The target is the signal recognition particle 19 kDa protein from Methanomicrobiales.

Target sequence: MEKGECILYPCYFNAALSRAEGRRVPRNIAAKGPNANDVERALRRLGIACQAEEHHHPAHWARHEGRIIATYTGKKEALIKKVARAIEVRK

Starting nanobody, numbered sequentially along the chain: QVQLVESGGGLVQPGGRLRLSCAASGFTSDEYAMQWYRQSPGTERELVAAIGYDGIPSDYGDSVKGRFTISRDNAKTTVYLEMNSLKPEDTATYYCSAFDRRGRYWGRGTQVTVSS

Predicted structure:
Amino acid sequence: MEKGECILYPCYFNAALSRAEGRRVPRNIAAKGPNANDVERALRRLGIACQAEEHHHPAHWARHEGRIIATYTGKKEALIKKVARAIEVRK
Amino acid sequence: QVQLVESGGGLVQPGGRLRLSCAASGFTSDEYAMQWYRQSPGTERELVAAIGYDGIPSDYGDSVKGRFTISRDNAKTTVYLEMNSLKPEDTATYYCSAFDRRGRYWGRGTQVTVSS
């Protein structure tokens, strides 16, 4: 695990998933069907440098959602909550 | 053809103030983030301040918290760094950086020297 980098998967923020399925935030701050572009845009909204990668999360191997590598030196759980709140809602 | 041009650097005494500007051009939307970095000779480039496209500052380097303020004016496509209570250890070349979906961009830098 590289210093100053956090790997974020879109499933972390998905209101339709259980925590066992990969959600890592409470449903009340989760988003409807977020994808990697939504996470990347949230990071740019927050001013946090990132790089998108095409990758399958092991818990969601049937979906091609990719992942985002964020440059962040704080705690990953704090970043996850910040990103969840910064995701622009699609309705 | 994104371009970032820094200005506002100079020589200032300890305790002084400076305002850096970074004029951005060539972006097709305002959905890009902006950061200030600095580098002294023999050191790695370090993050000074970051601001997202919503205009809310998101991070400051530990050594500059409370003294430096980042802001942006999307109408002028310019980002600012207000530097107060300057110290000799703030002496560095200051670089503006931006990033969007396509990648990261850098300006050429502006020198800030804090000395008696």
């Amino acid at each position: 695990m590289e210093k100053g980098e956090c790997i974020l998967y879109p499933c972390y923020f998905n209101a339709a998933l259980s925590r066992a399925e990969g959600r890592r935030v409470p449903r009340n701050i989760a988003a409807k069907g977020p994808n990697a572009n939504d996470v990347e845009r949230a990071l740019r909204r927050l001013g946090i440098a990132c790089q998108a990668e095409e990758h399958h999360h092991p818990a969601h191997w049937a979906r091609h959602e990719g992942r985002i590598i964020a440059t962040y030196t704080g705690k990953k759980e704090a970043l996850i909550k910040k990103v969840a709140r910064a995701i622009e809602v699609r309705k | 053809q994104v371009q970032l041009v820094e200005s506002g650097g100079g020589l200032v005494q300890p305790g002084g103030r400076l305002r850096l500007s970074c004029a951005a051009s060539g972006f097709t939307s305002d959905e890009y983030a902006m950061q200030w970095y600095r580098q002294s000779p023999g050191t790695e480039r370090e993050l000074v301040a970051a601001i997202g496209y919503d205009g809310i500052p998101s991070d400051y380097g530990d050594s500059v918290k409370g003294r430096f303020t980042i802001s942006r004016d999307n109408a002028k496509t310019t980002v600012y760094l207000e530097m107060n209570s300057l110290k000799p250890e703030d002496t560095a070349t200051y670089y503006c950086s931006a990033f969007d979906r396509r990648g990261r961009y850098w300006g050429r830098g502006t020198q800030v020297t804090v000395s008696s």

All structures and binding changes here are computational predictions, not measurements.

Problem: What does S29F, in the binder's CDR1, do to the starting design?

Solution: Predicted binding is weaker. Binder Ser29 has no lasting contact with the target, and the phenylalanine variant cannot be placed reliably, so the contacts do not explain the loss. The starting design remains the incumbent, the design each variant must beat.

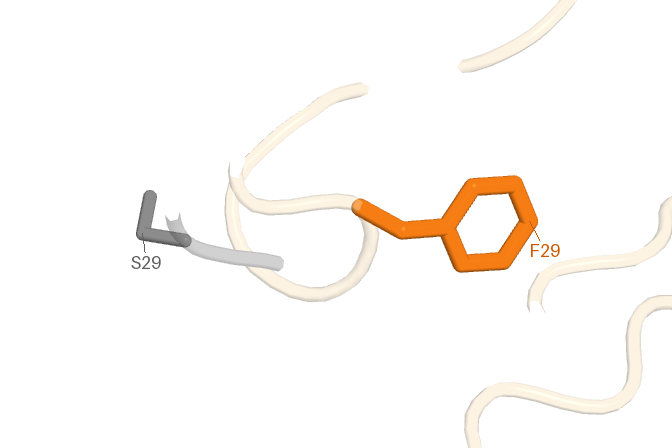
S29F overlaid on the incumbent's pose, with the old side chain gray, the new one orange and no target residue (blue in these close-ups) near enough to draw. The close-ups each come from a single predicted structure, whose polar contacts are dashed; only those that persist from model to model count as bonds in the text.

Problem: How does T28P, also in CDR1, compare?

Solution: Predicted binding is essentially unchanged. Neither threonine nor proline engages the target steadily from here, which may be why the more rigid residue is tolerated. The incumbent stays.

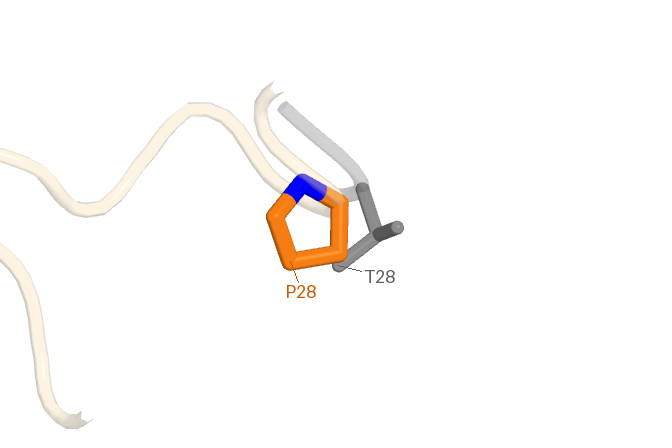
T28P, with no target residue close enough to show.

Problem: What follows from Y53D in CDR2?

Solution: Predicted binding is much weaker, and the change is dropped. Binder Tyr53 lies against target Arg41, Arg44 and Arg45, hydrogen-bonds to Glu88 and shares a backbone hydrogen bond with Arg44. With aspartate, the pose is uncertain. A negative charge might seem suited to these arginines, but it probably cannot replace the ring's broad surface.

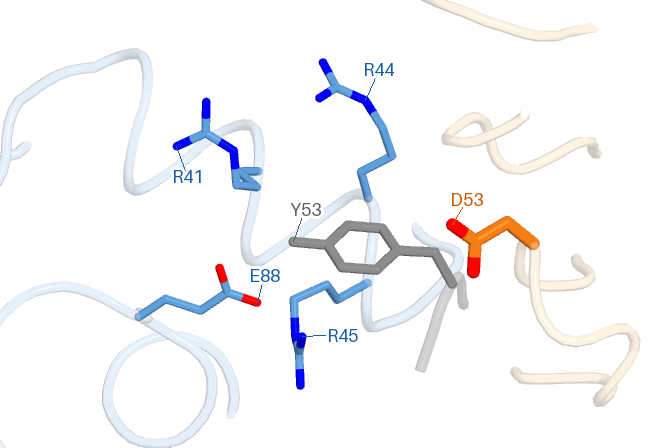
Y53D with target Arg41, Arg44, Arg45 and Glu88.

Problem: How does the CDR2 pair Y53G/S58K fare?

Solution: It is predicted to diminish binding and is set aside. The binder loses the Tyr53 ring along with Ser58, which hydrogen-bonds to the backbone of target Leu46. No dependable pose emerges, and either change could be responsible.

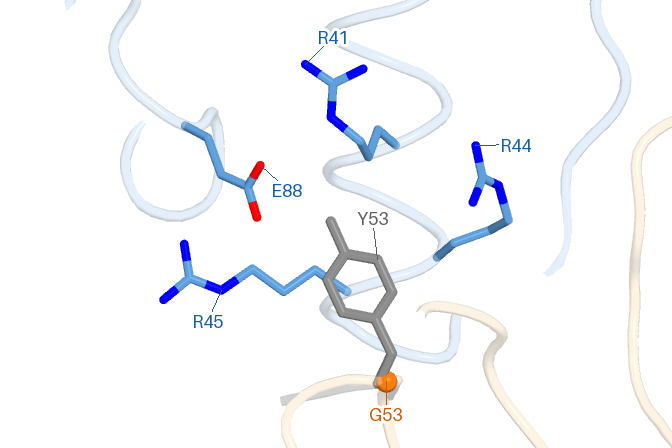
Y53G overlaid on the incumbent's pose, near target Arg41, Arg44, Arg45 and Glu88.

Problem: What happens with A33I in CDR1?

Solution: Predicted binding becomes far weaker. Binder Ala33 rests against target Arg44 and Gly47, where a helix gives way to a loop. The isoleucine variant has no clear placement, suggesting too little room for a branched side chain. Alanine is retained.

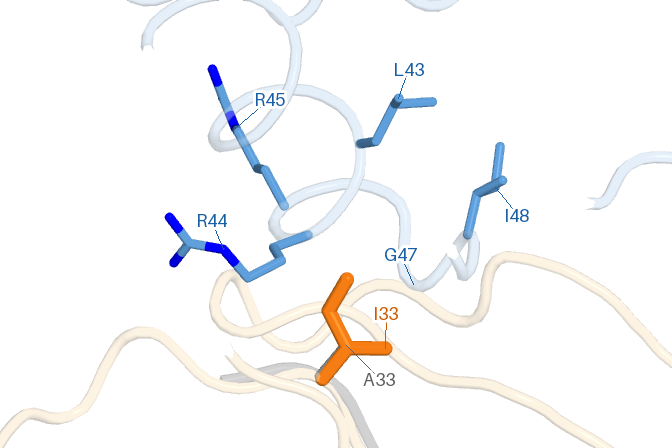
A33I overlaid on the incumbent's pose, beside target Arg44, Gly47 and Ile48.

Problem: What is the effect of A50F/R101Q, spanning CDR2 and CDR3?

Solution: The pair is predicted to diminish binding sharply. Binder Ala50 only grazes target Gly47, and binder Arg101 brushes target Glu40 and Arg44. The variant's pose is unresolved. Crowding by phenylalanine is plausible, though the two effects cannot be separated. Neither change is kept.

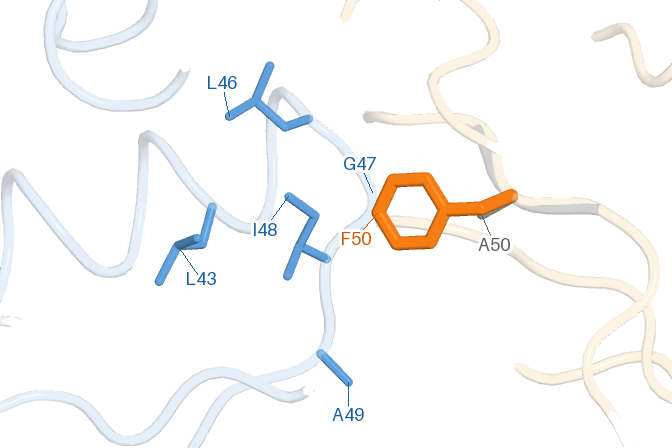
A50F overlaid on the incumbent's pose, near target Leu46, Gly47, Ile48 and Ala49.

Problem: What does F99Q do in CDR3?

Solution: Predicted binding is stronger, and this variant becomes the incumbent. Binder Phe99 covers target Arg44, Gly47, Ile48 and Ala49. Glutamine instead meets target Cys50, on a strand, and hydrogen-bonds to its backbone. Elsewhere, binder Asp59 gains contact with target Tyr72 and hydrogen bonds to Thr73, while binder Tyr53 leaves target Arg41. An amide that pairs with exposed backbone appears to suit this site better than a ring, perhaps by letting the binder settle differently.

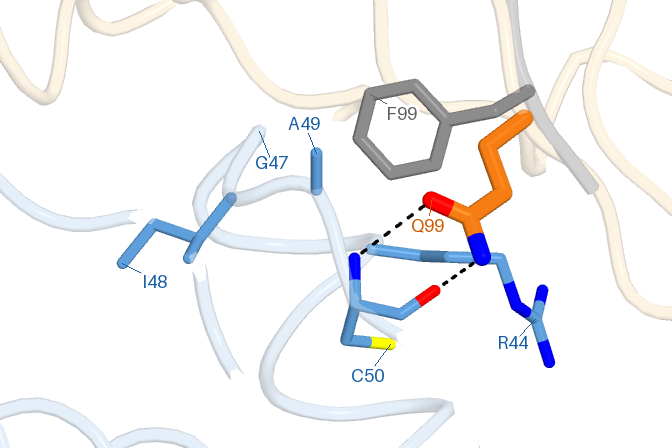
F99Q with target Arg44, Gly47, Ile48, Ala49 and Cys50.

Problem: How does A33E/G52D, across CDR1 and CDR2, compare?

Solution: Predicted binding is much weaker, so the incumbent stands. Binder Ala33 sits against target Arg44 and Gly47, and binder Gly52 skims the target from Arg44 to Gly47. The variant cannot be positioned with confidence. Larger, charged groups so close to the target's backbone may be hard to fit and to keep hydrated, though neither is isolated here.

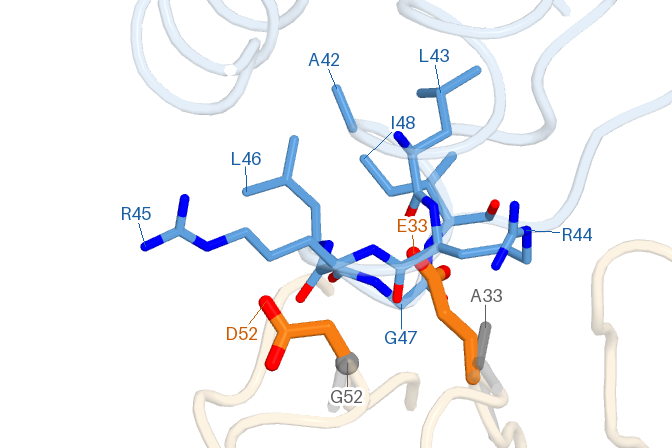
A33E/G52D overlaid on the incumbent's pose, along target residues Ala42 to Ile48.

Problem: What comes of S58D in CDR2?

Solution: This change is predicted to diminish binding greatly and is discarded. Binder Ser58 hydrogen-bonds to the backbone of target Leu46, whereas aspartate leaves the pose in doubt. Serine's hydroxyl can donate a hydrogen bond to a backbone carbonyl and a charged aspartate cannot, which may explain the loss.

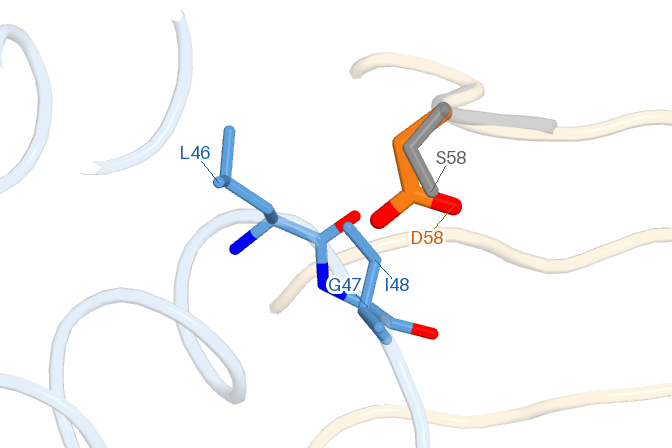
S58D overlaid on the incumbent's pose, beside target Leu46, Gly47 and Ile48.

Problem: What about D54E/R101S, in CDR2 and CDR3?

Solution: The pair is predicted to boost binding and gives a new incumbent. By this stage binder Asp54 touches target Arg45 without a salt bridge, and the longer glutamate forms one. Binder Ser101, like the arginine it replaces, only brushes target Arg44. Binder Gly52 also gains a backbone hydrogen bond with target Leu46. Extra reach may help, as may removing a positive charge near an arginine, but the credit cannot be divided.

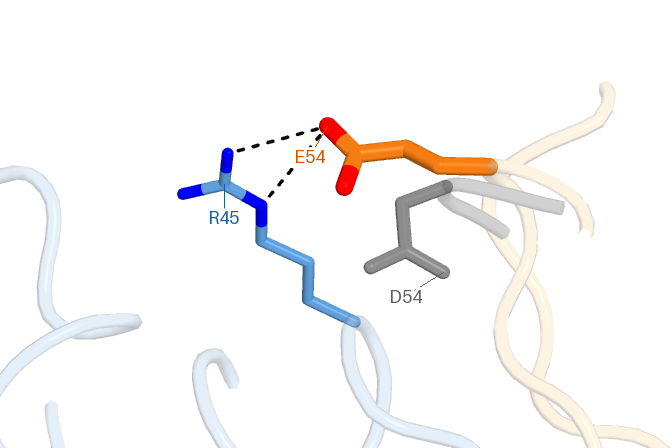
D54E with target Arg45.

Problem: How does I51R/G52P fare in CDR2?

Solution: Predicted binding is far weaker, and both changes are dropped. Binder Ile51 has only glancing contact with target Leu46 and Gly47, while binder Gly52 bonds to Leu46 backbone to backbone. The variant has no trustworthy pose. Proline lacks a backbone NH and restricts the chain's shape, so it could disrupt that pairing, although the arginine may also contribute.

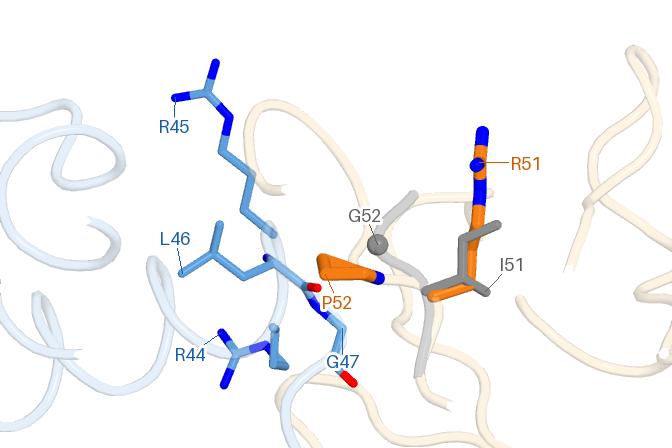
I51R/G52P overlaid on the incumbent's pose, near target Arg44, Arg45, Leu46 and Gly47.

Problem: What happens when E54D/Q99F restores two starting residues?

Solution: Predicted binding is much weaker. Binder Asp54 still touches target Arg45 but loses the salt bridge, and binder Phe99 trades the hydrogen bond to target Cys50 for contact with Arg44, Ile48 and Ala49. Binder Glu31 and Tyr53 gain hydrogen bonds to target Arg44. However, binder Gln35, Leu47 and Gly52 lose their contacts with target Ala49, Thr71 and Leu46, respectively. This agrees with the earlier preference for glutamine at 99, though two changes are involved. The incumbent holds.

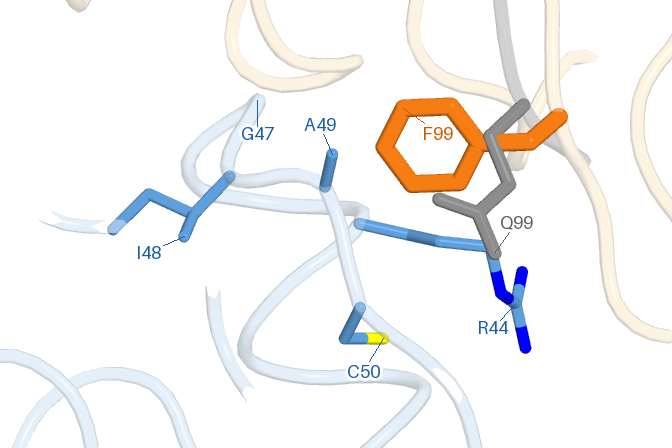
Q99F with target Arg44, Gly47, Ile48, Ala49 and Cys50.

Problem: What does the CDR1 pair E31D/A33G do?

Solution: Predicted binding is stronger, making this the incumbent. Binder Glu31 has no steady partner at this point, whereas Asp31 forms a salt bridge with target Arg45. Binder Gly33 exchanges alanine's contacts with target Arg44 and Gly47 for a backbone hydrogen bond with Arg44. Binder Gln35 shifts its packing from target Ala49 to Gly47, and binder Gln99 adds contact with target Arg44 and Cys50, while binder Tyr53 comes away from Arg44. Removing the methyl may let the backbones approach more closely, but the gain belongs to the pair.

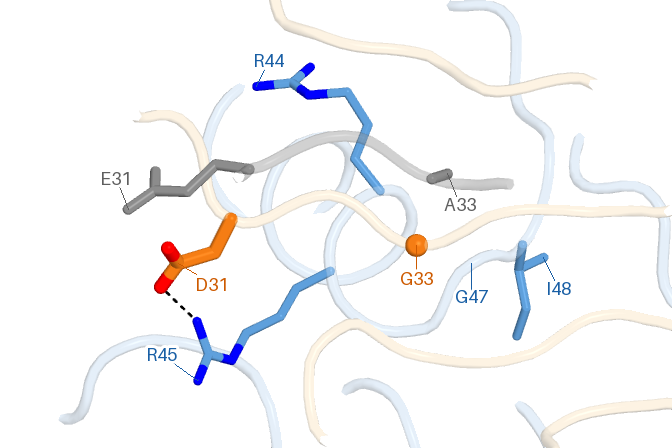
E31D/A33G with target Arg44, Arg45, Gly47 and Ile48.

Problem: What is the effect of G52E in CDR2?

Solution: It is predicted to diminish binding, so glycine stays. Binder Glu52 leans on target Leu46 but gives up glycine's backbone hydrogen bond to it, and binder Ser58 loses contact with target Ile48. The added side chain seems to hold the two backbones apart.

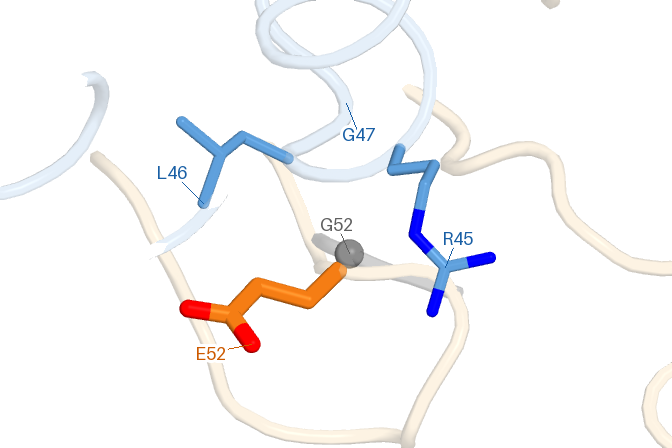
G52E with target Arg45, Leu46 and Gly47.

Problem: How does E54D compare on its own?

Solution: Predicted binding is about the same, and the incumbent keeps Glu54. Binder Asp54 loses the salt bridge to target Arg45, while binder Tyr53 gains a hydrogen bond to that arginine. The bridge from position 54 thus looks dispensable here, possibly because binder Asp31 now also pairs with Arg45.

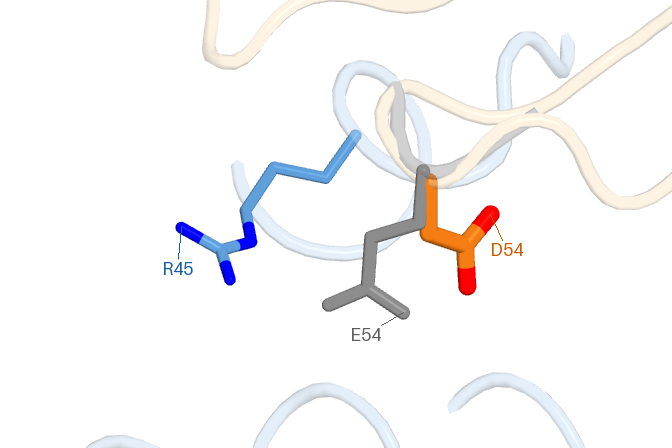
E54D with target Arg45.

Problem: What follows from Q99K in CDR3?

Solution: Predicted binding becomes much weaker, and glutamine is retained. Binder Gln99 lies against target Arg44 and Cys50 and hydrogen-bonds to the Cys50 backbone. With lysine, no reliable pose is found. Lysine cannot both donate and accept hydrogen bonds as an amide does, and its charge may be repelled by Arg44.

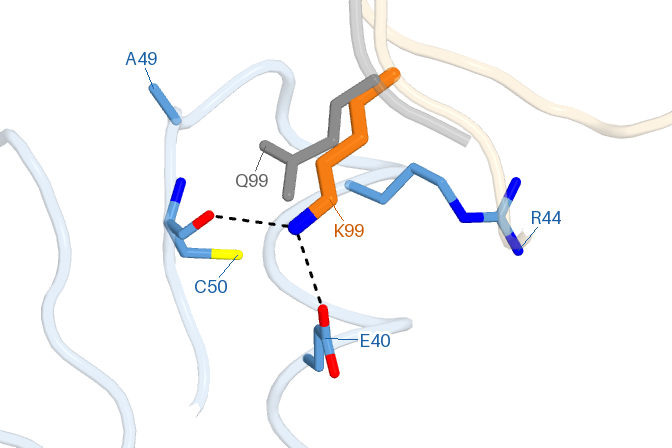
Q99K with target Glu40, Arg44, Ala49 and Cys50.

Problem: How does G52W fare in CDR2?

Solution: The change is predicted to diminish binding severely and is not kept. Binder Gly52 shares a backbone hydrogen bond with target Leu46, and tryptophan leaves the placement uncertain. A bulky, rigid ring is probably harder still to accommodate here than flexible glutamate.

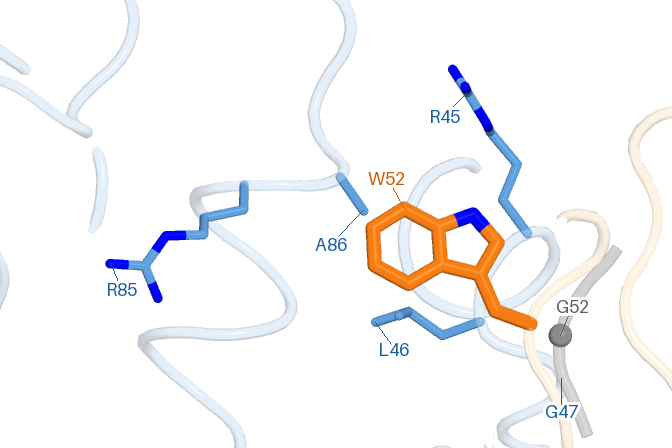
G52W with target Arg45, Leu46, Gly47, Arg85 and Ala86.

Problem: What comes of S58G/R104E, in CDR2 and CDR3?

Solution: Predicted binding is far weaker, leaving the incumbent in place. Binder Ser58 hydrogen-bonds to the backbone of target Leu46 and touches Ile48, while binder Arg104 only grazes target Ala49. The variant's pose is unclear. Losing the serine hydroxyl is a likely cause, but the charge reversal at 104 cannot be excluded.

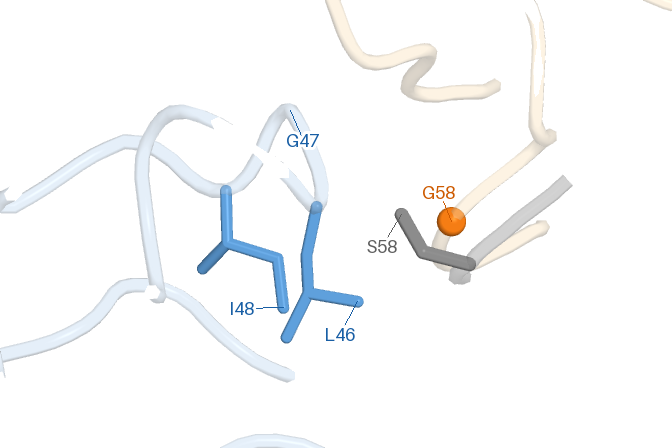
S58G with target Leu46, Gly47 and Ile48.

Problem: What does the CDR2 pair A50T/Y53Q do?

Solution: Predicted binding is weaker, and neither change is carried forward. Binder Thr50 brushes target Leu46, Gly47 and Ile48, where alanine reaches only Gly47. Binder Gln53 keeps tyrosine's contact and backbone hydrogen bond with target Arg45 and also touches Arg44. Yet binder Asp31 loses its salt bridge to Arg45, and binder Gln35 no longer rests against target Gly47. These losses may outweigh the new contacts, and either change could cause them.

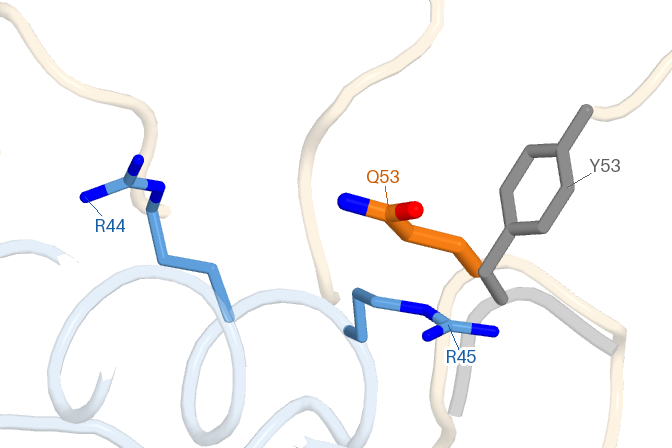
Y53Q with target Arg44 and Arg45.

The best design overall carries E31D/A33G/D54E/F99Q/R101S. Its predicted binding is much stronger than the starting design's, and its interface is modelled with moderate confidence.

Final sequence: QVQLVESGGGLVQPGGRLRLSCAASGFTSDDYGMQWYRQSPGTERELVAAIGYEGIPSDYGDSVKGRFTISRDNAKTTVYLEMNSLKPEDTATYYCSAQDSRGRYWGRGTQVTVSS

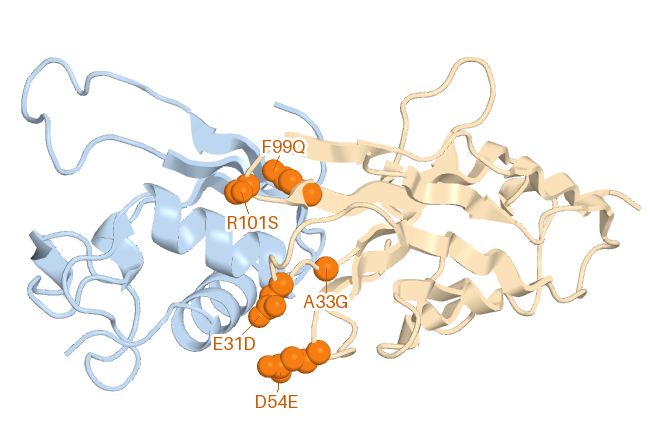
The final complex, with the target pale blue, the binder pale orange and side chains that differ from the start as orange spheres.

The predictions favor a binder that hugs the target's backbone from Arg44 to Cys50, across a helix end, a loop and the start of a strand. Binder Gly33 and Gly52 pair with the backbones of target Arg44 and Leu46, and both positions appear to need minimal bulk. Neutral polar side chains supply further bonds to the target's backbone: binder Gln35 to Gly47, Ser58 to Leu46 and Gln99 to Cys50.

Target Arg45 is met by binder Tyr53 and by the acids Asp31 and Glu54, although aspartate at 54 does about as well in the final design. Binder Leu47, Asp59 and Tyr60 extend the interface over target Thr71 to Thr73, but these positions are never varied. Nor is binder Glu44, which sits near the like charge of target Glu2.

The predictions disfavor larger side chains at binder positions 33 and 52, aspartate at 53 or 58, and lysine or phenylalanine at 99. They favor acids placed where they can reach target Arg45, with small or neutral polar residues wherever the binder meets the target's backbone.